The starting design is an antibody Fv that sits against NrdH-redoxin, a small redox protein, here from a bacterium of the candidate phyla. It touches the target through CDR-H2 and CDR-H3 of the heavy chain (HC) and CDR-L1 and CDR-L3 of the light chain (LC). All structures and effects described here are computed predictions, with no experiment behind them.

Target sequence: MKEEKVIVYSTPVCMYCNMLKDWFDEKGVKYESIDVSQDPEKARFIAEKTGQLGVPVTQIGEGDFVLGFDQVKLTEILKLD

Starting design: VH: QVQLVQSGAEVKKPGSSVKVSCKASGGSFKYAAYSWVRQAPGQGLEWMGWIYPFLGLINYAQKFQGRVIITADESSNTAYMELNSLKSEDTAVYYCAKQRDLPNPEIGFFGQSFIDIWGQGTMVTVSS VL: DIVLTQTPLSLPVSLGDQASISCRSSQSLVLINGNNLLHWYLQKPGQSPKLLIYKASNRASGVPDRFSGSGSGTDFTLKISRVEAEDLGVYFCSQSVNVLVPTFGAGTKLELK

Predicted complex (target, then binder):
Amino acid sequence: MKEEKVIVYSTPVCMYCNMLKDWFDEKGVKYESIDVSQDPEKARFIAEKTGQLGVPVTQIGEGDFVLGFDQVKLTEILKLD
Amino acid sequence: QVQLVQSGAEVKKPGSSVKVSCKASGGSFKYAAYSWVRQAPGQGLEWMGWIYPFLGLINYAQKFQGRVIITADESSNTAYMELNSLKSEDTAVYYCAKQRDLPNPEIGFFGQSFIDIWGQGTMVTVSS
Amino acid sequence: DIVLTQTPLSLPVSLGDQASISCRSSQSLVLINGNNLLHWYLQKPGQSPKLLIYKASNRASGVPDRFSGSGSGTDFTLKISRVEAEDLGVYFCSQSVNVLVPTFGAGTKLELK
């Protein structure tokens, strides 16, 4: 199975962003974290892909974007159970 | 209730610049996004750009890229739009508009943004 | 940019008529979460535009139920079941699917015959 790249778009003050990252750490998910408050180009990218300006947003591979801390959807896409 | 109060009408000469202010009251300034939209006499609405101060995100319509500068001052709850190198075809009413409340970034929810509240408009006339 | 085409550009009516305004988009306005980010604004003579319908079919606060929005994807309709004098003005559709570059239709002027 091909390993998909996982990117979490977040800000430091975001409570659910930090909960999501803690949950990924518990599940052993390898991910890159991007602080969109320090990266306007990435904030722009997420706005274009999702039609909204909120975080967290999890990108899995090229085409899957999960809005918010959605454990059910993240478990399904990442096959964590 | 959120209100947007804009600066008064201006008459300008071609080649000059104008800076329109938009003071927000009745809501959170730093977690809101503000658009600028103009309307030439007898014409439709033309989006110019917007600013979301919390993320430092600013975007301009391609037509105005290089001529428009949009800024925000959180200490005064005021957004600004400056249009440079004015031409007669820039004669229009300039509106600031607040987009519907974005998610509270300290909690981390998503939401869809769209223009909700409009200021009263600022007439800018460019004539020699 | 996403182009919005409104028809008709002018709609003469008598009070009490039903009115229907179309907005067609050059590309789908459906977000990944299923919402249609097409909005309607009314600009009465001498006033700023005001939000009327958001996300295709939701009436803004204070908007009478004679206004209804419908449609999905690329084709959207605003209907007024019984036109009143206060409904006269210019109706604009707008999209926020590209939140960075929202666009407007050219407007439909609702006016008395």

Numbering runs sequentially along each chain, and residues without an HC or LC label belong to the target. HC W50, HC Y52, HC L102 and LC V99 surround target L53. CDR-H2 also covers T11, V36, S37, A43 and R44, while CDR-H3 makes backbone hydrogen bonds with M15, Y16 and V55. CDR-L1 lies against T50, G51 and L67, and CDR-L3 reaches the helical residues A47 and E48. Each trial is compared with the parent sequence, meaning the best design so far.

## Trial 1: HC F109Y

HC F109Y, in CDR-H3, is predicted to be neutral. The phenylalanine rests against target Y16 and shares a backbone hydrogen bond with V55, whereas the tyrosine only grazes both. The looser contact carries no evident cost, and the parent sequence stays as it is.

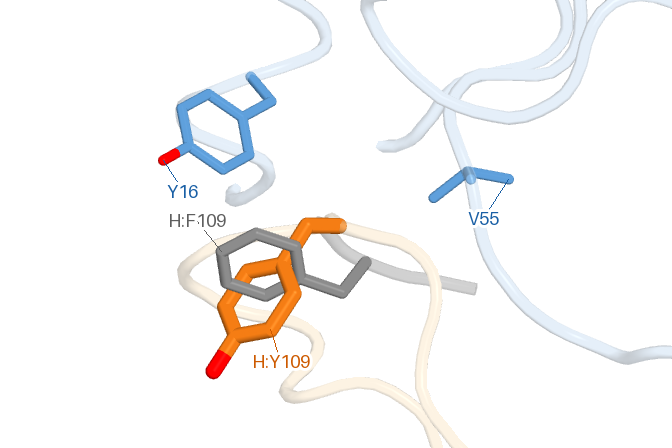
HC F109Y near target Y16 and V55, with the old side chain gray, the new one orange and target residues blue. Dashes in these pictures mark polar contacts in a single prediction; some don't hold up in repeat predictions, and the text doesn't count them.

## Trial 2: HC F110E

HC F110E is predicted to stabilize the complex and is carried forward. The CDR-H3 phenylalanine contacts target Q52 and L67, and glutamate keeps only L67. Losing a contact does not explain a gain, though a smaller, charged side chain may suit this spot if it is partly exposed to water.

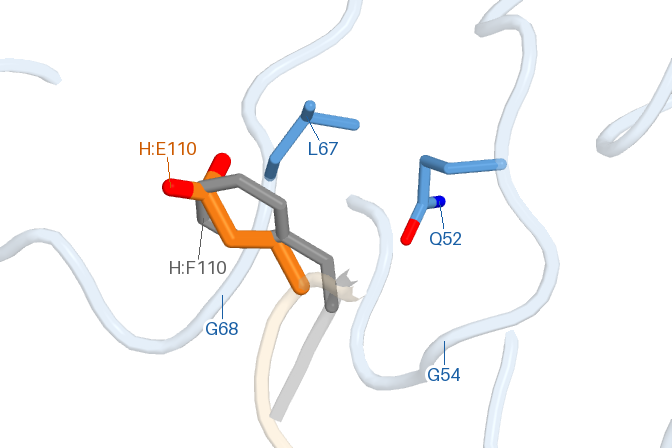
HC F110E with target Q52, G54, L67 and G68.

## Trial 3: HC F109Y

Repeated beside the new glutamate, HC F109Y is again predicted to be neutral. Tyrosine keeps the backbone hydrogen bond with target V55 this time but still gives up the packing against Y16. The added hydroxyl brings no apparent advantage, so phenylalanine remains.

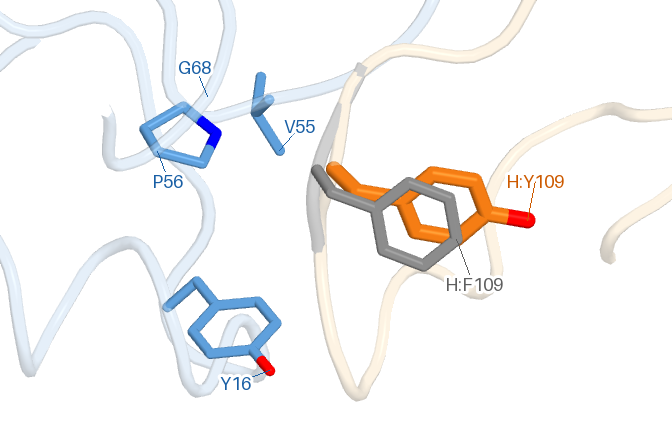
HC F109Y with target Y16, V55, P56 and G68.

## Trial 4: HC L55F + HC P103L + LC L31N + LC I32M

Together, HC L55F + HC P103L + LC L31N + LC I32M are predicted to be beneficial, and all four enter the parent sequence. In CDR-H2, HC F55 keeps the leucine's contacts with target V36 and A43 and trades S37 for the hydrophobic L53. In CDR-L1, the longer, flexible LC M32 retains T50 and L67 and also reaches F65. LC N31 loses the leucine's contact with G51, and HC position 103 in CDR-H3 has no steady contact just before or after the change.

Elsewhere, HC F54 gains S37, HC L57 gains L53, and HC F109 leaves Y16. LC V99 exchanges its L53 contact for a backbone hydrogen bond with G51. Better hydrophobic packing is a plausible reason for the gain, but no single mutation can take the credit.

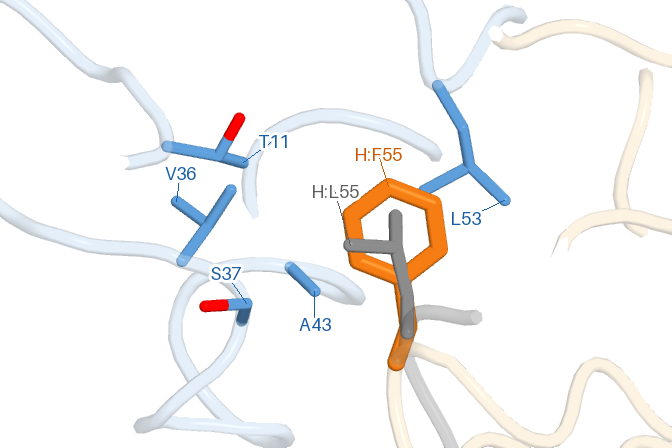
HC L55F with target T11, V36, S37, A43 and L53.

## Trial 5: HC I107L

The CDR-H3 mutation HC I107L is predicted to leave stability about unchanged and is not kept. Both isomers lie against target Y16, although leucine lacks the backbone hydrogen bond that isoleucine makes with it. In this pose, either aliphatic shape seems adequate beside the aromatic ring.

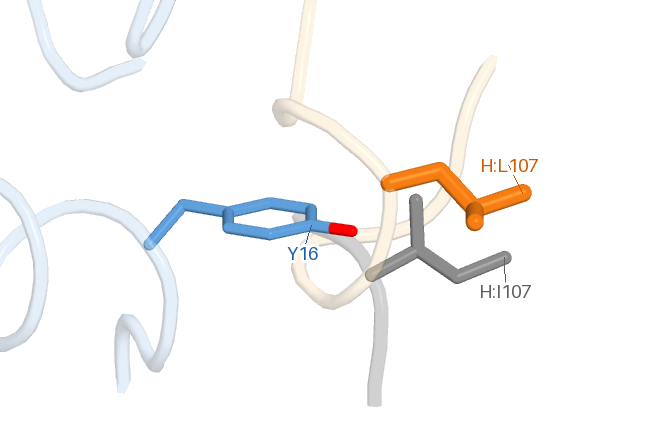
HC I107L beside target Y16, with the old binder laid onto the new pose.

## Trial 6: HC G111A

A neutral effect is predicted for HC G111A, also in CDR-H3. In the current parent sequence, glycine only brushes target Q52 and G54, while alanine makes a backbone hydrogen bond to Q52. A methyl group appears to fit, but the bond yields no net gain and glycine stays.

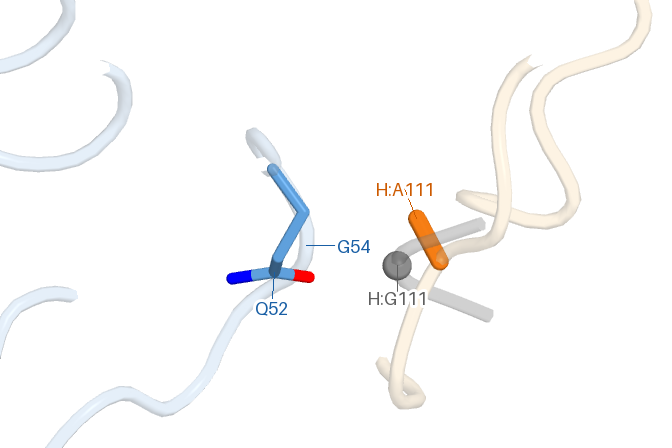
HC G111A with target Q52 and G54.

## Trial 7: HC L57F

HC L57F is predicted to destabilize the complex severely and is dropped. Like leucine, the CDR-H2 phenylalanine contacts target R44 and L53. Its neighbor HC F55, however, loses L53, while HC L102 gains L53 and HC P105 gains V13. The rigid ring may crowd the packing around L53 at a cost the new contacts cannot repay.

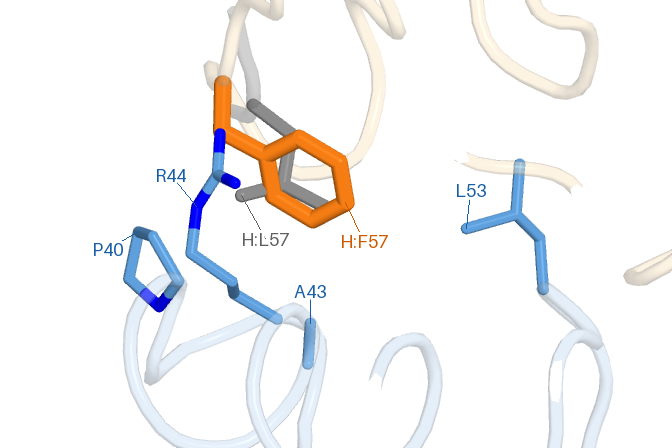
HC L57F with target P40, A43, R44 and L53.

## Trial 8: HC F55N

HC F55N is predicted to be deleterious, so phenylalanine is retained. Asparagine keeps target A43 and picks up S37 but lets go of V36 and L53. HC L57 also loses L53, and LC V99 returns to L53 while losing its hydrogen bond with G51. A small polar amide is probably a poor cover for this hydrophobic patch.

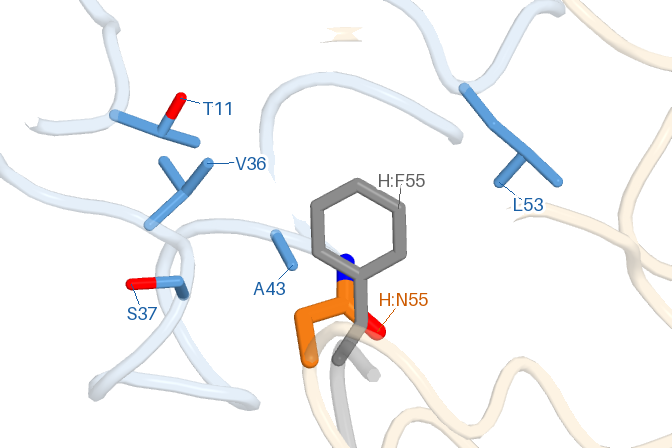
HC F55N with target T11, V36, S37, A43 and L53.

## Trial 9: HC L57M

HC L57M is predicted to destabilize the complex and is set aside. Methionine keeps target R44 and L53 and adds A43, and LC V99 regains L53, so the contacts do not account for the loss. Taken with trial 7, this suggests that compact leucine fits better than a longer or bulkier hydrophobic residue.

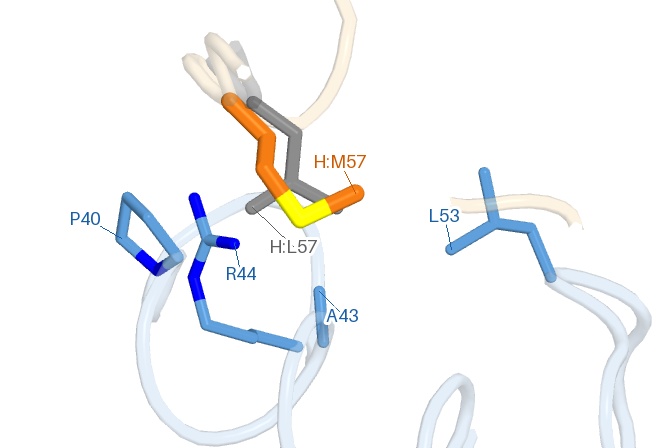
HC L57M with target P40, A43, R44 and L53.

## Trial 10: HC F54H

The prediction for HC F54H, in CDR-H2, is deleterious, and the parent sequence stands. Phenylalanine spans target T11 and S37, whereas histidine holds only S37. The smaller, more polar ring may cover these loops less well, even though HC F55 gains S37 and HC L102 gains L53.

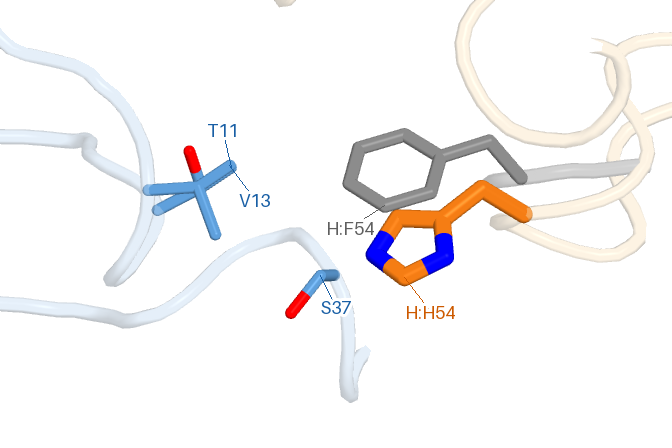
HC F54H with target T11, V13 and S37.

## Trial 11: LC L100Y

LC L100Y is predicted to be strongly deleterious and is discarded. The CDR-L3 leucine sits against target A47 and E48. The mutant cannot be placed reliably on the target, so its contacts are unknown. One possibility is that tyrosine is too large to lie against this helix.

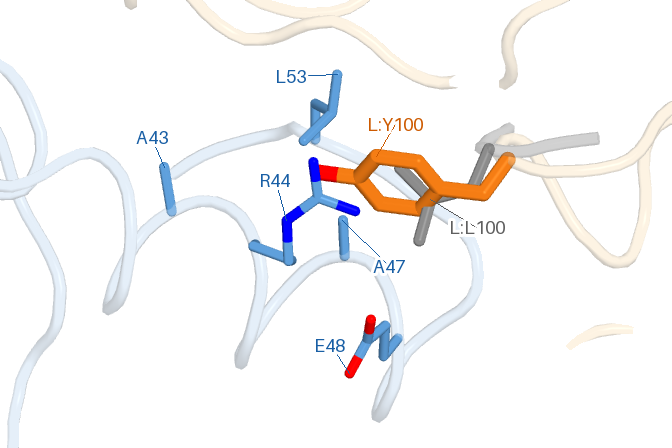
LC L100Y with target A43, R44, A47, E48 and L53.

## Trial 12: HC Y52R

HC Y52R is predicted to be neutral and is not adopted. Both CDR-H2 residues lean on target L53. The aliphatic part of arginine can presumably stand in for the ring, which would explain why such a large chemical change matters so little.

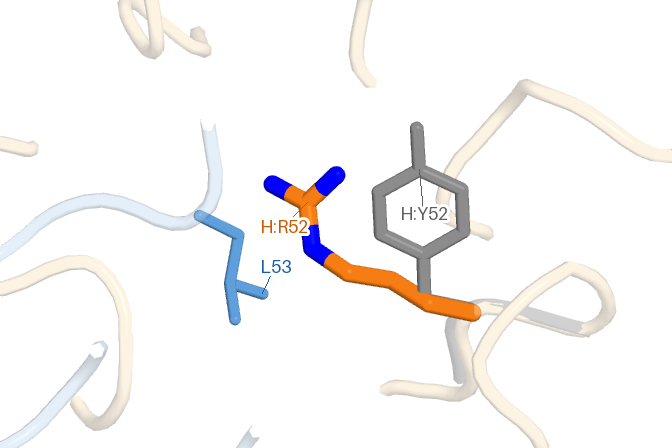
HC Y52R beside target L53.

## Trial 13: LC N33L

LC N33L is predicted to stabilize the complex and joins the parent sequence. The CDR-L1 asparagine hardly reaches target L67, while leucine settles against it. A nonpolar side chain likely makes a better partner for this hydrophobic strand residue, extending the patch already covered by LC M32.

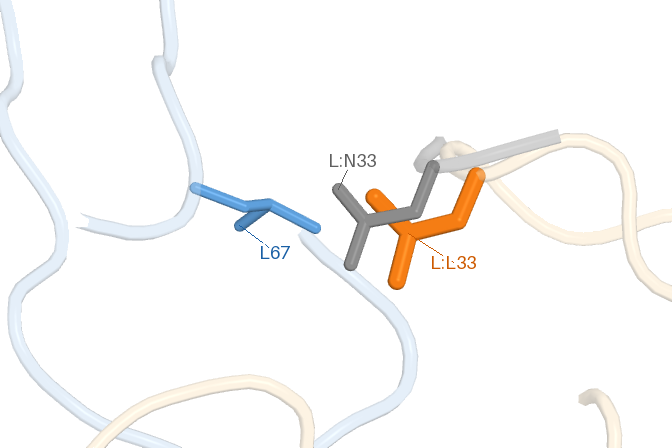
LC N33L beside target L67.

## Trial 14: HC P105L

HC P105L is predicted to stabilize the complex greatly and is carried forward. The residue itself makes little contact: proline skims target T11 and C14, and leucine skims Y16.

The larger changes occur further along CDR-H3. HC I107 gains packing against G68 and F69 and a backbone hydrogen bond with F69, while HC E106 loses its V13 contact and its backbone bond with M15. In CDR-H2, HC L57 loses L53. Proline restricts the backbone, so replacing it may let CDR-H3 settle into a better position. The benefit thus appears to be indirect.

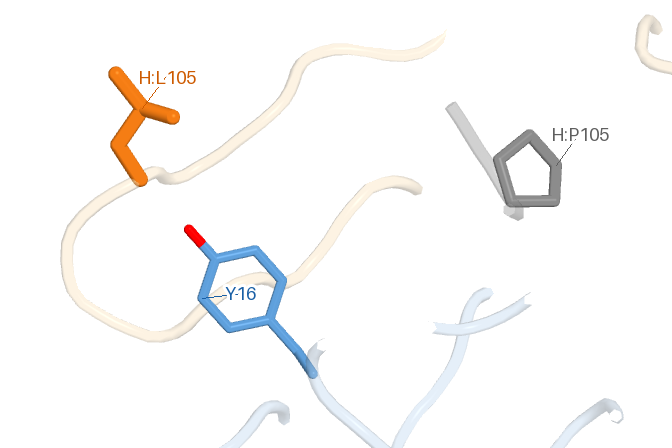
HC P105L near target Y16, with the old binder laid onto the new pose.

## Trial 15: HC G111T

HC G111T is predicted to destabilize the complex sharply, so glycine stays. Glycine lightly touches target Q52, L53 and G54, and threonine makes similarly faint contact with Q52 and G54. HC I107, however, loses its packing against G68 and F69, and HC L57 trades A43 for L53. A beta-branched residue may be incompatible with the loop shape that glycine allows.

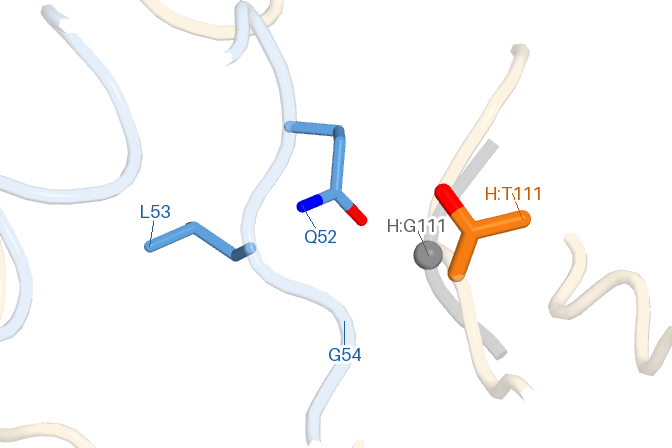
HC G111T with target Q52, L53 and G54.

## Trial 16: HC F109Y

In the rearranged loop, HC F109Y is once more predicted to be neutral and is not kept. Either ring now contacts target Q52, G54, V55, L67 and G68. Tyrosine adds a hydrogen bond to the G54 backbone, and HC S113 gains a backbone bond to Q52. These bonds may only offset the cost of taking polar groups out of water.

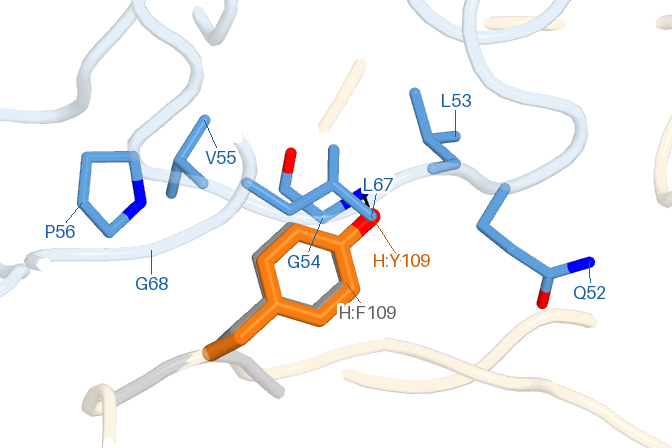
HC F109Y with target Q52, G54, V55, L67 and G68.

## Trial 17: HC G111H

HC G111H is predicted to be deleterious and is left out. Histidine turns glycine's faint contact with target Q52 into packing and a hydrogen bond. Meanwhile, LC V97 loses its backbone bond to Q52, and HC I107 loses its packing against F69. As with threonine, added bulk here seems to disturb contacts elsewhere.

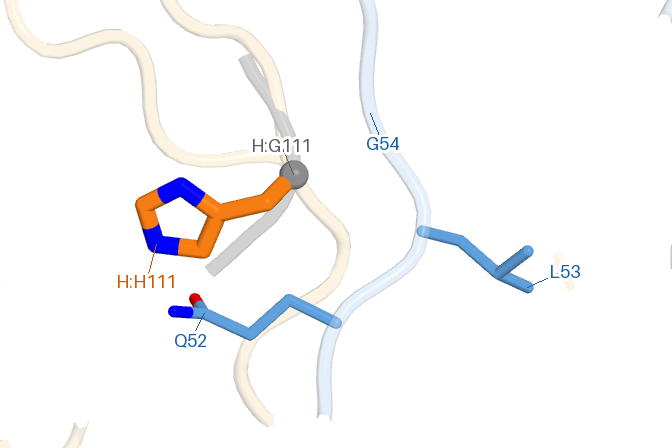
HC G111H with target Q52, L53 and G54.

## The final design and what the target favors

The best design is the one from trial 14, predicted to form a far more stable complex than the start, with a confidently modelled interface. It carries HC L55F + HC P103L + HC P105L + HC F110E + LC L31N + LC I32M + LC N33L.

Final design: VH: QVQLVQSGAEVKKPGSSVKVSCKASGGSFKYAAYSWVRQAPGQGLEWMGWIYPFFGLINYAQKFQGRVIITADESSNTAYMELNSLKSEDTAVYYCAKQRDLLNLEIGFEGQSFIDIWGQGTMVTVSS VL: DIVLTQTPLSLPVSLGDQASISCRSSQSLVNMLGNNLLHWYLQKPGQSPKLLIYKASNRASGVPDRFSGSGSGTDFTLKISRVEAEDLGVYFCSQSVNVLVPTFGAGTKLELK

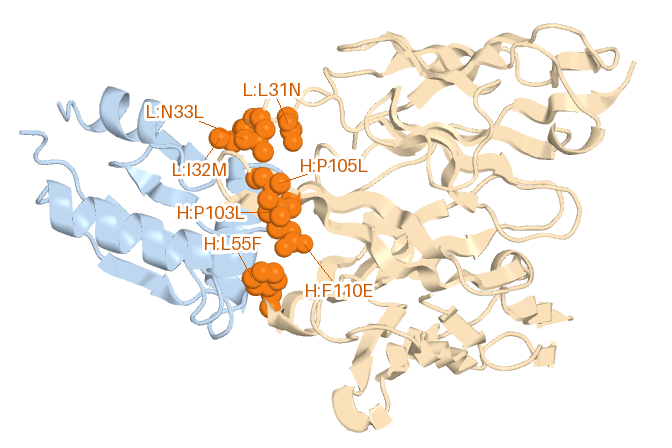
The final complex, with the target pale blue, the binder pale orange and side chains that differ from the start as orange spheres.

The predictions favor well-fitted hydrophobic cover over target L53 and the nearby helix and loops. HC W50 and HC Y52 flank L53, with arginine tolerated in place of the tyrosine. Phenylalanine suits HC 54, against T11 and S37, and HC 55, against V36, A43 and L53. Leucine suits HC 57 and LC 100 along the helix. On the strand bearing F65 and L67, nonpolar side chains are again favored: LC L33 has support on its own, and LC M32 only as part of a group.

In CDR-H3, the favored arrangement puts HC I107 against G68, F69 and D70, and an aromatic ring at HC 109 among Q52, V55 and L67. It goes with leucine rather than proline at HC 105 and glycine at HC 111, where alanine is tolerated in an earlier parent sequence. Glutamate is preferred to phenylalanine at HC 110. Hydrogen bonds complete the interface, from HC I58 and HC N59 to R44, from the backbones of LC S96 and LC V97 to Q52, and from LC V99 to G51.

The predictions argue against smaller polar residues at HC 54 and HC 55, longer or bulkier ones at HC 57 and LC 100, and branched or large ones at HC 111. They also give no reason to pursue an extra contact or hydrogen bond at the expense of the surrounding packing.